# An antibody Fv against an MTH865 family protein

A methionine sat in a loop of the target, an MTH865 family protein from Euryarchaeota. It shared the site with helices bearing further methionines, an isoleucine and charged side chains.

Target sequence: MGNIEEELREQFFEAFSPATYPISNQMDLVPTLPNGMSTRFESGDFSMTVIELSMRLSDKQDFPYETVEDLIEDLIDGMKEKGII

Starting Fv: VH: EVQLQESGPSLVKPSQTLSLTCSVTGDSSNILLWSWIRKFPGNKLEYMGYILFDGETNYHPSLKSRISITRDTSKNQYYLQLNSVTTEDTATYYCASGDGGVWGAGTTVTVSS VL: DIVLTQSPATLSVTPGDSVSLSCRASQSVGDDLHWYQQKSHESPRLLIKYATTLVSGIPSRFSGSGSGTDFTLSINSVETEDFGMYFCQQDLNLQFTFGGGTKLEIK

Computed backbone of the complex, before any changes:
Amino acid sequence: MGNIEEELREQFFEAFSPATYPISNQMDLVPTLPNGMSTRFESGDFSMTVIELSMRLSDKQDFPYETVEDLIEDLIDGMKEKGII
Amino acid sequence: EVQLQESGPSLVKPSQTLSLTCSVTGDSSNILLWSWIRKFPGNKLEYMGYILFDGETNYHPSLKSRISITRDTSKNQYYLQLNSVTTEDTATYYCASGDGGVWGAGTTVTVSS
Amino acid sequence: DIVLTQSPATLSVTPGDSVSLSCRASQSVGDDLHWYQQKSHESPRLLIKYATTLVSGIPSRFSGSGSGTDFTLSINSVETEDFGMYFCQQDLNLQFTFGGGTKLEIK
């Protein structure tokens, strides 16, 4: 459980840090993602794409985000709240 | 404020292709995907498919062999094609934002000889 | 394929009554369950998103509850404008399906 969160934080940082901050919506992330909205994050049995996460967590995101760290914290918090991790 | 409007024929003959257009006005920059839904006589809804912001599509398995959803981003228009229609395709057709927050007014299509 | 079963198919009530509409999923959808109203000659209107979140502009007499497989839409003190069709919809893993609907009609 702590291992999955740590692995996902690392993957989120690699995927989302190249974007230009602040980001005003989810689409601001797409130009710098390795596979666009189909970019996939995996840890053990966990496997979700950016679009799957965006739709699942749309009520847990609070744009704009000034930094990648703020984005990742809300992602992780939202995933825990929804029981995804 | 985003607005959606469907347009196309109200009558199509069996075996022909149904072609509909969804025209989008207003600021749609936050919309991740666009859906086509239809309502049959008897008030049953069927999700037909969607097109993502990046152009990828996903279709209901029962329609996969005859449906096509495409777009023209310069016109902010989204298109539905349904090939080889039968009377069972008679329905009111809607386009909607993927989060279900915005719907077009719907267009009723009758498939009849 | 995730099947959503709504019950009852028809619910006849007098304005002022409080009612509950049921939606059951064939497998867990977490909180990826949403509720729509559709009145005659209108497009569907989103009422509740993610099982419990009231959409802005929807009257507070509407509420949603449940998670996993069993979901309820409640209307506290039905008004005459509330009669029509109610649909649940799930989008787990971007695989969208609708329930069969419940018709709310005047008794």

All structures and binding outcomes here were computed, not measured. Binder residues are labelled VH or VL and numbered sequentially along each chain; unlabelled residues belong to the target. Each round altered the best design so far, called the reference.

## The helical face and its edges

Round 1 combined VL p.Asp31Ala and VL p.Leu94Asn. The CDR-L1 aspartate had formed salt bridges with Arg56 and Lys82, and the CDR-L3 leucine had rested against Ile51 and Met55. With both swaps in the binder, predicted affinity fell sharply. The variant could not be placed reliably on the target. Lost charge pairing, lost hydrophobic contact or both may have been responsible.

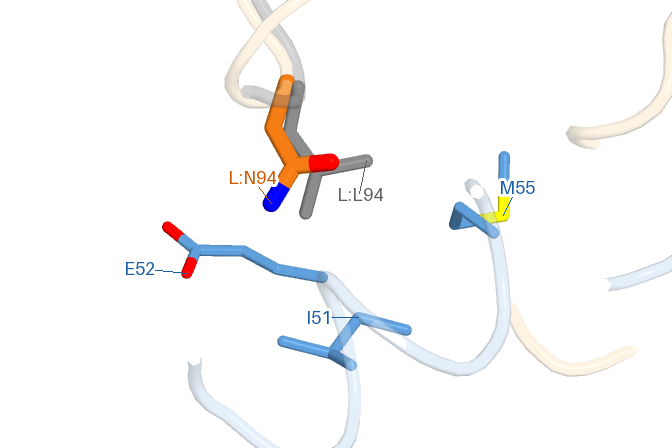
VL p.Leu94Asn is overlaid on the earlier pose near Ile51, Glu52 and Met55, with the old side chain gray, the new one orange and target residues blue. Here and below, any dashes link polar atoms that lie close in one sampled model; some don't hold up in repeat predictions, and the text doesn't count them.

Round 2 paired VH p.Leu33Gly with VL p.Tyr50Leu. The CDR-H1 leucine had touched Met55, while the CDR-L2 tyrosine had lain against Asp59 and hydrogen-bonded to Ser58 and the Met55 backbone. The prediction placed this pair far below the reference. No dependable pose emerged. Glycine lacks a side chain and leucine lacks tyrosine's hydroxyl, so either swap could have hurt.

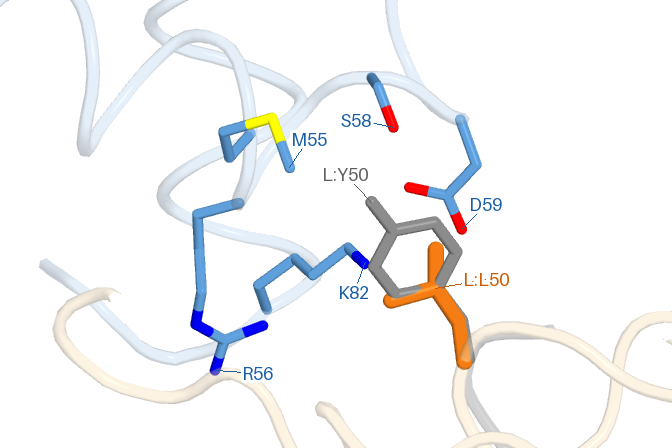
VL p.Tyr50Leu is overlaid on the earlier pose near Met55, Arg56, Ser58 and Asp59.

Round 3 brought VH p.Glu56Ile, in CDR-H2, and VL p.Phe96Gly, in CDR-L3. The glutamate had hydrogen-bonded to Ser38; the phenylalanine had made no lasting contact. The target was predicted to find this an essentially unchanged partner. Isoleucine only grazed Ser38 and glycine stayed unengaged, suggesting that the hydrogen bond was dispensable.

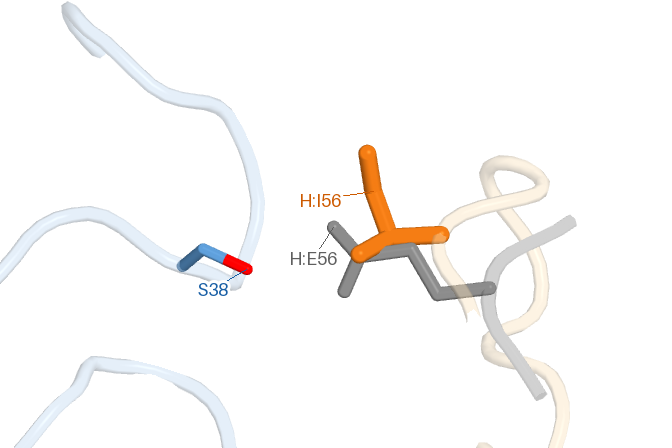
VH p.Glu56Ile is shown beside Ser38.

Round 4 tried VH p.Leu33Met, still on the starting design, where the leucine had touched Met55. In a word, the prediction was better, and this became the reference. Methionine reached Ile51 as well as Met55. Its longer, unbranched side chain probably adapted more easily to that hydrophobic stretch of helix.

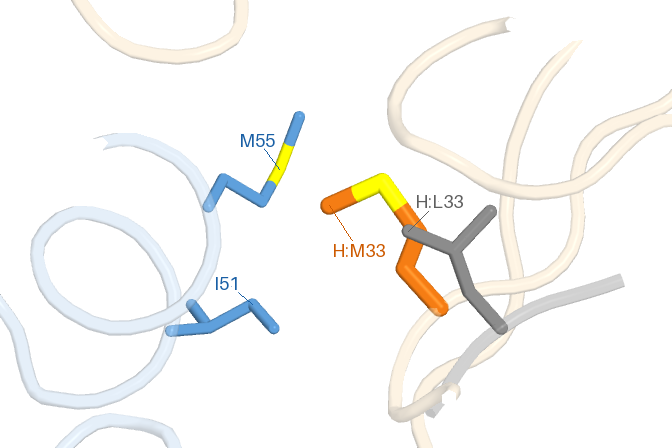
VH p.Leu33Met is shown with Ile51 and Met55.

Round 5 made VH p.Glu56Asn, replacing the glutamate bonded to Ser38. Expected binding was on par with the reference, which was kept. The shorter asparagine hardly reached Ser38, again implying that the bond added little.

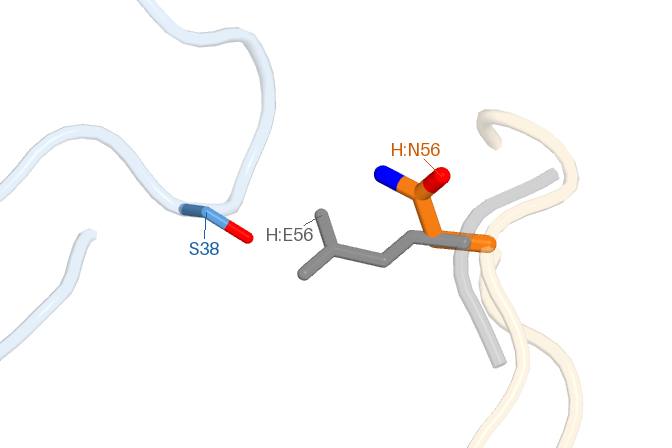
VH p.Glu56Asn is shown beside Ser38.

Round 6 introduced VL p.Gln95Lys at a CDR-L3 position without persistent target contact. With lysine in place, predicted affinity held. It found no steady partner either, which probably explained the indifference, and it was not retained.

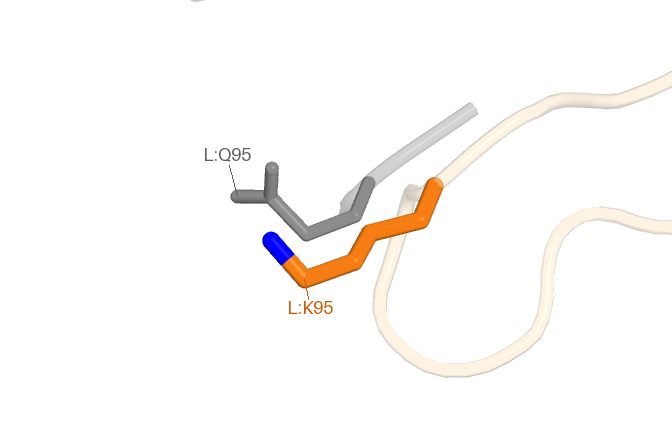
VL p.Gln95Lys is shown with no target residue near enough to draw.

## Around Met37 and Ile51

Round 7 tested VH p.Asp54Asn in CDR-H2, where aspartate had lain against the loop methionine, Met37. The calculation put it below the reference. Asparagine still touched Met37, so contacts did not explain the drop. Because the side chains are similar in shape, the lost charge may have mattered.

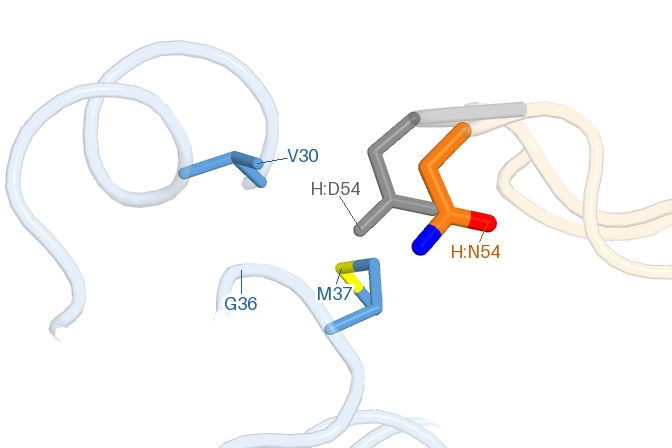
VH p.Asp54Asn is shown with Val30, Gly36 and Met37.

Round 8 made VH p.Leu32Lys in CDR-H1, whose leucine had nestled against Gln26, Met27 and Met37. The target was expected to find this a looser partner. Lysine kept only Gln26, and VH Asp54 also lost Met37. A charged tip probably suited the nonpolar methionines poorly.

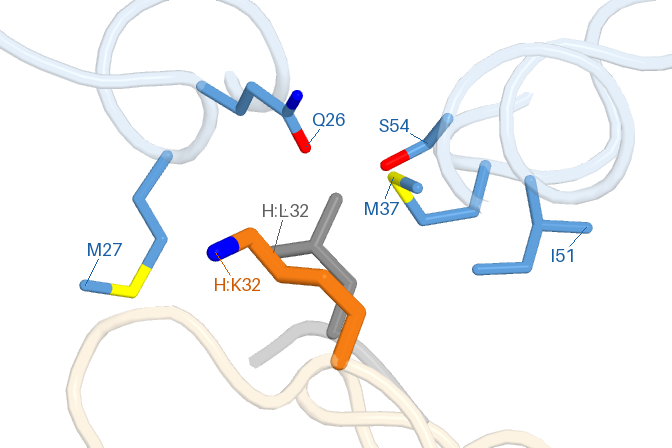
VH p.Leu32Lys is shown with Gln26, Met27, Met37, Ile51 and Ser54.

Round 9 combined VH p.Ser29Lys and VH p.Leu52Asn. The CDR-H1 serine had brushed Asn25 and Met27, and the CDR-H2 leucine had spanned Met37 and Ile51. The computed verdict was worse. Lysine remained as peripheral as serine, while asparagine kept Met37 but lost Ile51. That lost hydrophobic contact was a plausible cause, although neither swap was tested alone.

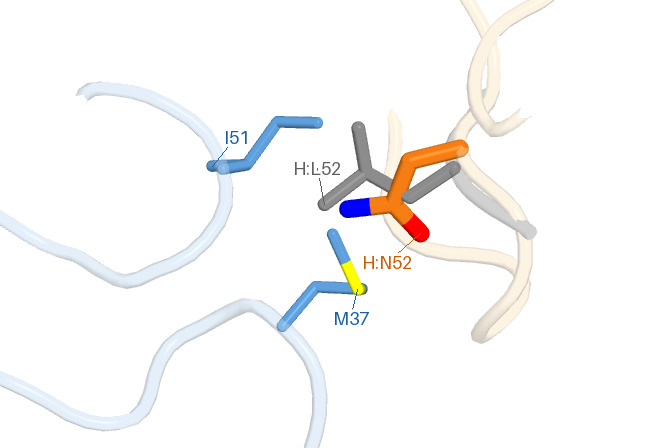
VH p.Leu52Asn is shown with Met37 and Ile51.

Round 10 tried VL p.Leu94Asp, at a leucine that in this reference leaned on Glu52. The variant was predicted to bind about as well as the reference, which stayed. Aspartate made no stable contact, so the leucine's packing appeared to contribute little in this background.

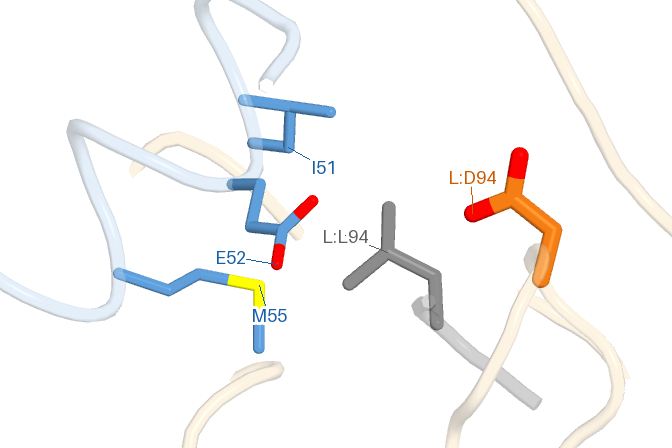
VL p.Leu94Asp is shown with Ile51, Glu52 and Met55.

Round 11 applied VH p.Leu32Thr to the leucine touching Gln26, Met27 and Met37. When threonine went in, modelled affinity fell. The same neighbours remained in contact, leaving no obvious explanation, though a smaller, more polar side chain may have covered them less well.

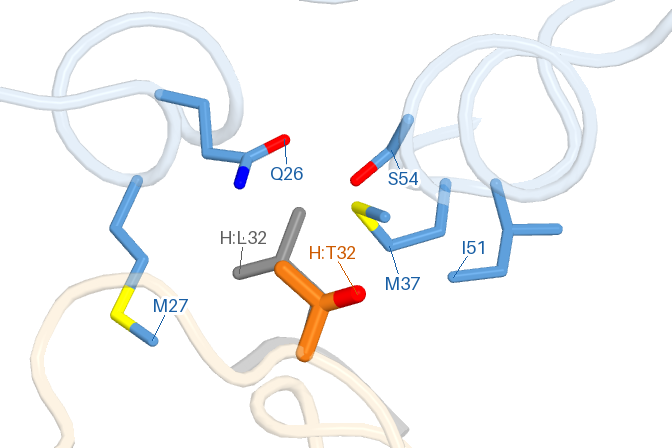
VH p.Leu32Thr is shown with Gln26, Met27, Met37, Ile51 and Ser54.

Round 12 made VH p.Leu52Phe, enlarging the residue that met both Met37 and Ile51. The prediction ranked it below the reference. Phenylalanine retained only Ile51. Hydrophobicity alone seemed insufficient, perhaps because a rigid ring could not fit both surfaces.

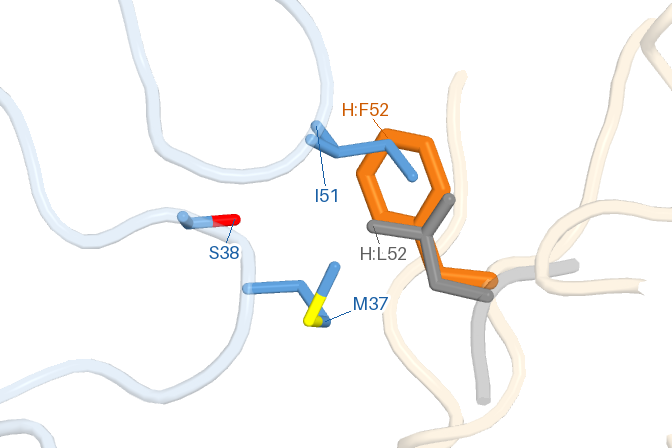
VH p.Leu52Phe is shown with Met37, Ser38 and Ile51.

Round 13 introduced VH p.Leu32Asp where leucine had contacted Gln26, Met27 and Met37. The modelled result was a looser partner for the target. Aspartate touched Met37 and Ile51 and hydrogen-bonded to Ser54, but left Gln26 and Met27. The new bond probably did not repay the cost of drawing a charge out of water.

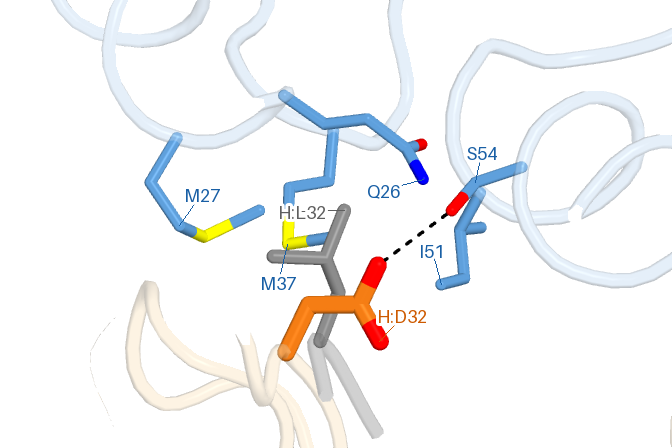
VH p.Leu32Asp is shown with Gln26, Met27, Met37, Ile51 and Ser54.

## CDR-H2 and its neighbours

Round 14 paired VH p.Phe53Lys with VL p.Leu92His. The CDR-H2 phenylalanine had covered Met27 and Val30, while the CDR-L3 leucine had no regular target contact. In short, predicted binding was better, and both swaps entered the reference. Lysine touched Met27, histidine stayed unengaged, the pose shifted, and VH Leu32 lost Gln26. The new seating may have helped, but the contacts did not explain the gain, and neither swap could be credited alone.

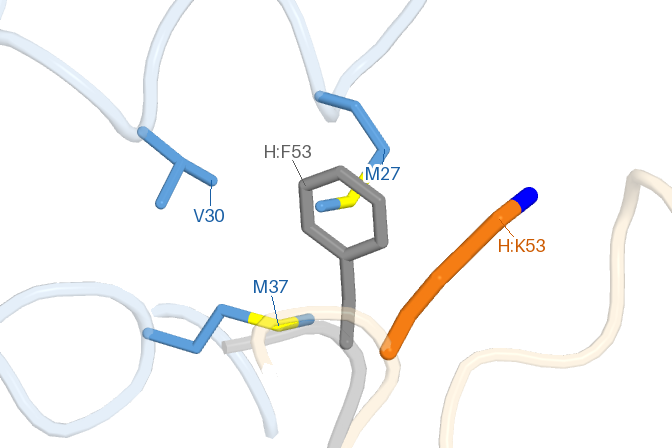
VH p.Phe53Lys is shown with Met27, Val30 and Met37.

Round 15 tested VH p.Leu52Met at the leucine still spanning Met37 and Ile51. This variant was expected to bind far more weakly than the reference. Methionine kept both neighbours, and VL Asp32 even gained a salt bridge to Arg56, so contacts gave no reason for the loss. Leucine's compact, branched shape may have been important.

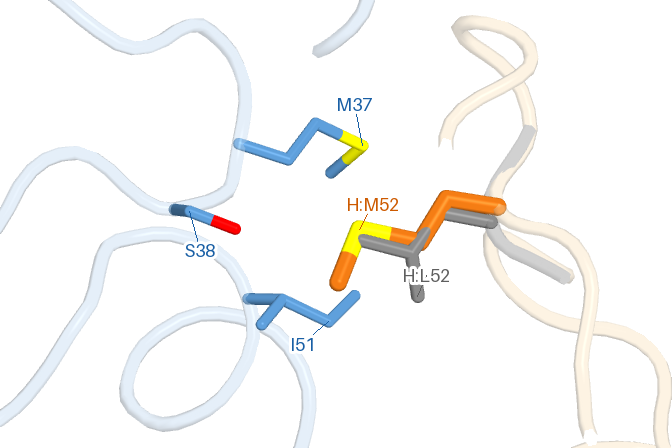
VH p.Leu52Met is shown with Met37, Ser38 and Ile51.

Round 16 repeated VH p.Glu56Asn on the current reference, where glutamate still hydrogen-bonded to Ser38. With asparagine installed, predicted affinity rose, and the swap was carried forward. It made only glancing contact with Asn35, Met37 and Ser38. Since it had been neutral in round 5, its value apparently depended on the background, perhaps because the shifted pose favored a short, uncharged residue beside this loop.

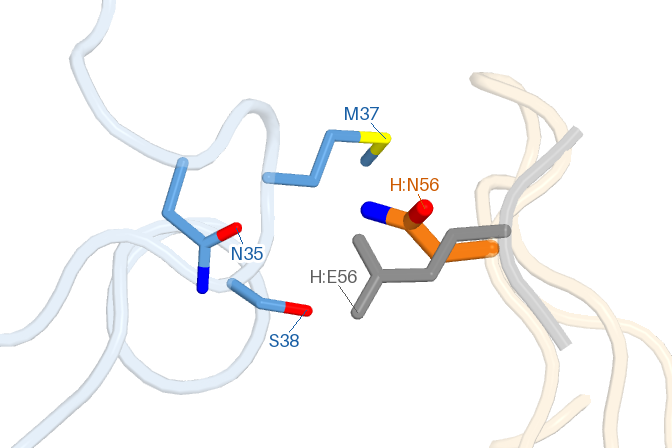
VH p.Glu56Asn is shown with Asn35, Met37 and Ser38.

Round 17 made VH p.Leu32Val, at a leucine now resting on Met37 and Ile51. Put briefly, the prediction was far worse. Valine touched Met37 and Ser54 but lost Ile51, which VL Leu94 picked up. The shorter side chain probably could not bridge Met37 and Ile51.

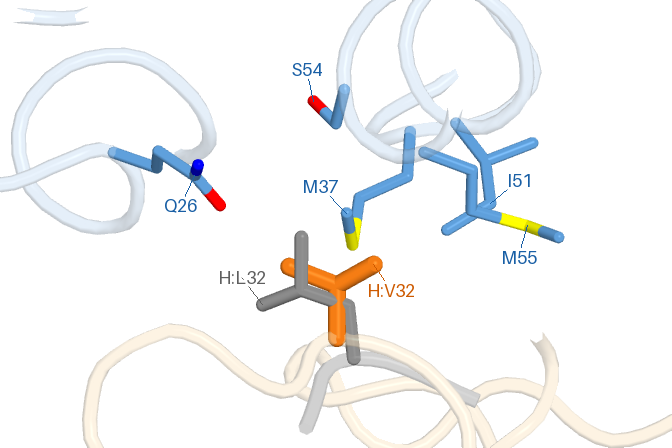
VH p.Leu32Val is shown with Gln26, Met37, Ile51, Ser54 and Met55.

## The whole interface

The best design came from round 16 and carried VH p.Leu33Met, VH p.Phe53Lys, VH p.Glu56Asn and VL p.Leu92His. Its predicted binding was far better than that of the starting design, and its interface was modelled with confidence.

Final Fv: VH: EVQLQESGPSLVKPSQTLSLTCSVTGDSSNILMWSWIRKFPGNKLEYMGYILKDGNTNYHPSLKSRISITRDTSKNQYYLQLNSVTTEDTATYYCASGDGGVWGAGTTVTVSS VL: DIVLTQSPATLSVTPGDSVSLSCRASQSVGDDLHWYQQKSHESPRLLIKYATTLVSGIPSRFSGSGSGTDFTLSINSVETEDFGMYFCQQDHNLQFTFGGGTKLEIK

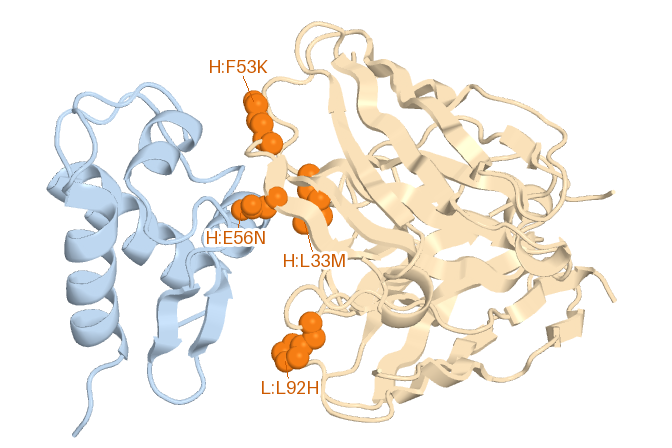
The final complex is shown with the target pale blue, the binder pale orange and side chains that differ from the start as orange spheres.

The predictions favored a closely fitted hydrophobic centre, with leucines at VH 32 and VH 52 covering Met37 and Ile51, and methionine at VH 33 against Met55. They preferred aspartate to asparagine at VH 54, which in the final design touched Val30 and Met37 and hydrogen-bonded to the Met37 backbone. Lysine at VH 53, lying along Met27 and Met37, was favored together with histidine at VL 92, and asparagine at VH 56 helped only after that pair was present.

On the light chain, VL Asp31 formed a salt bridge with Arg56 and VL Tyr50 lay against it. Both seemed worth preserving, although the evidence came only from paired swaps. VL 94, VL 95 and VL 96 each tolerated a replacement. Above all, the predictions argued against replacing the central VH leucines: charged or smaller residues at VH 32 lost ground, as did every polar, aromatic or more flexible variant tried at VH 52.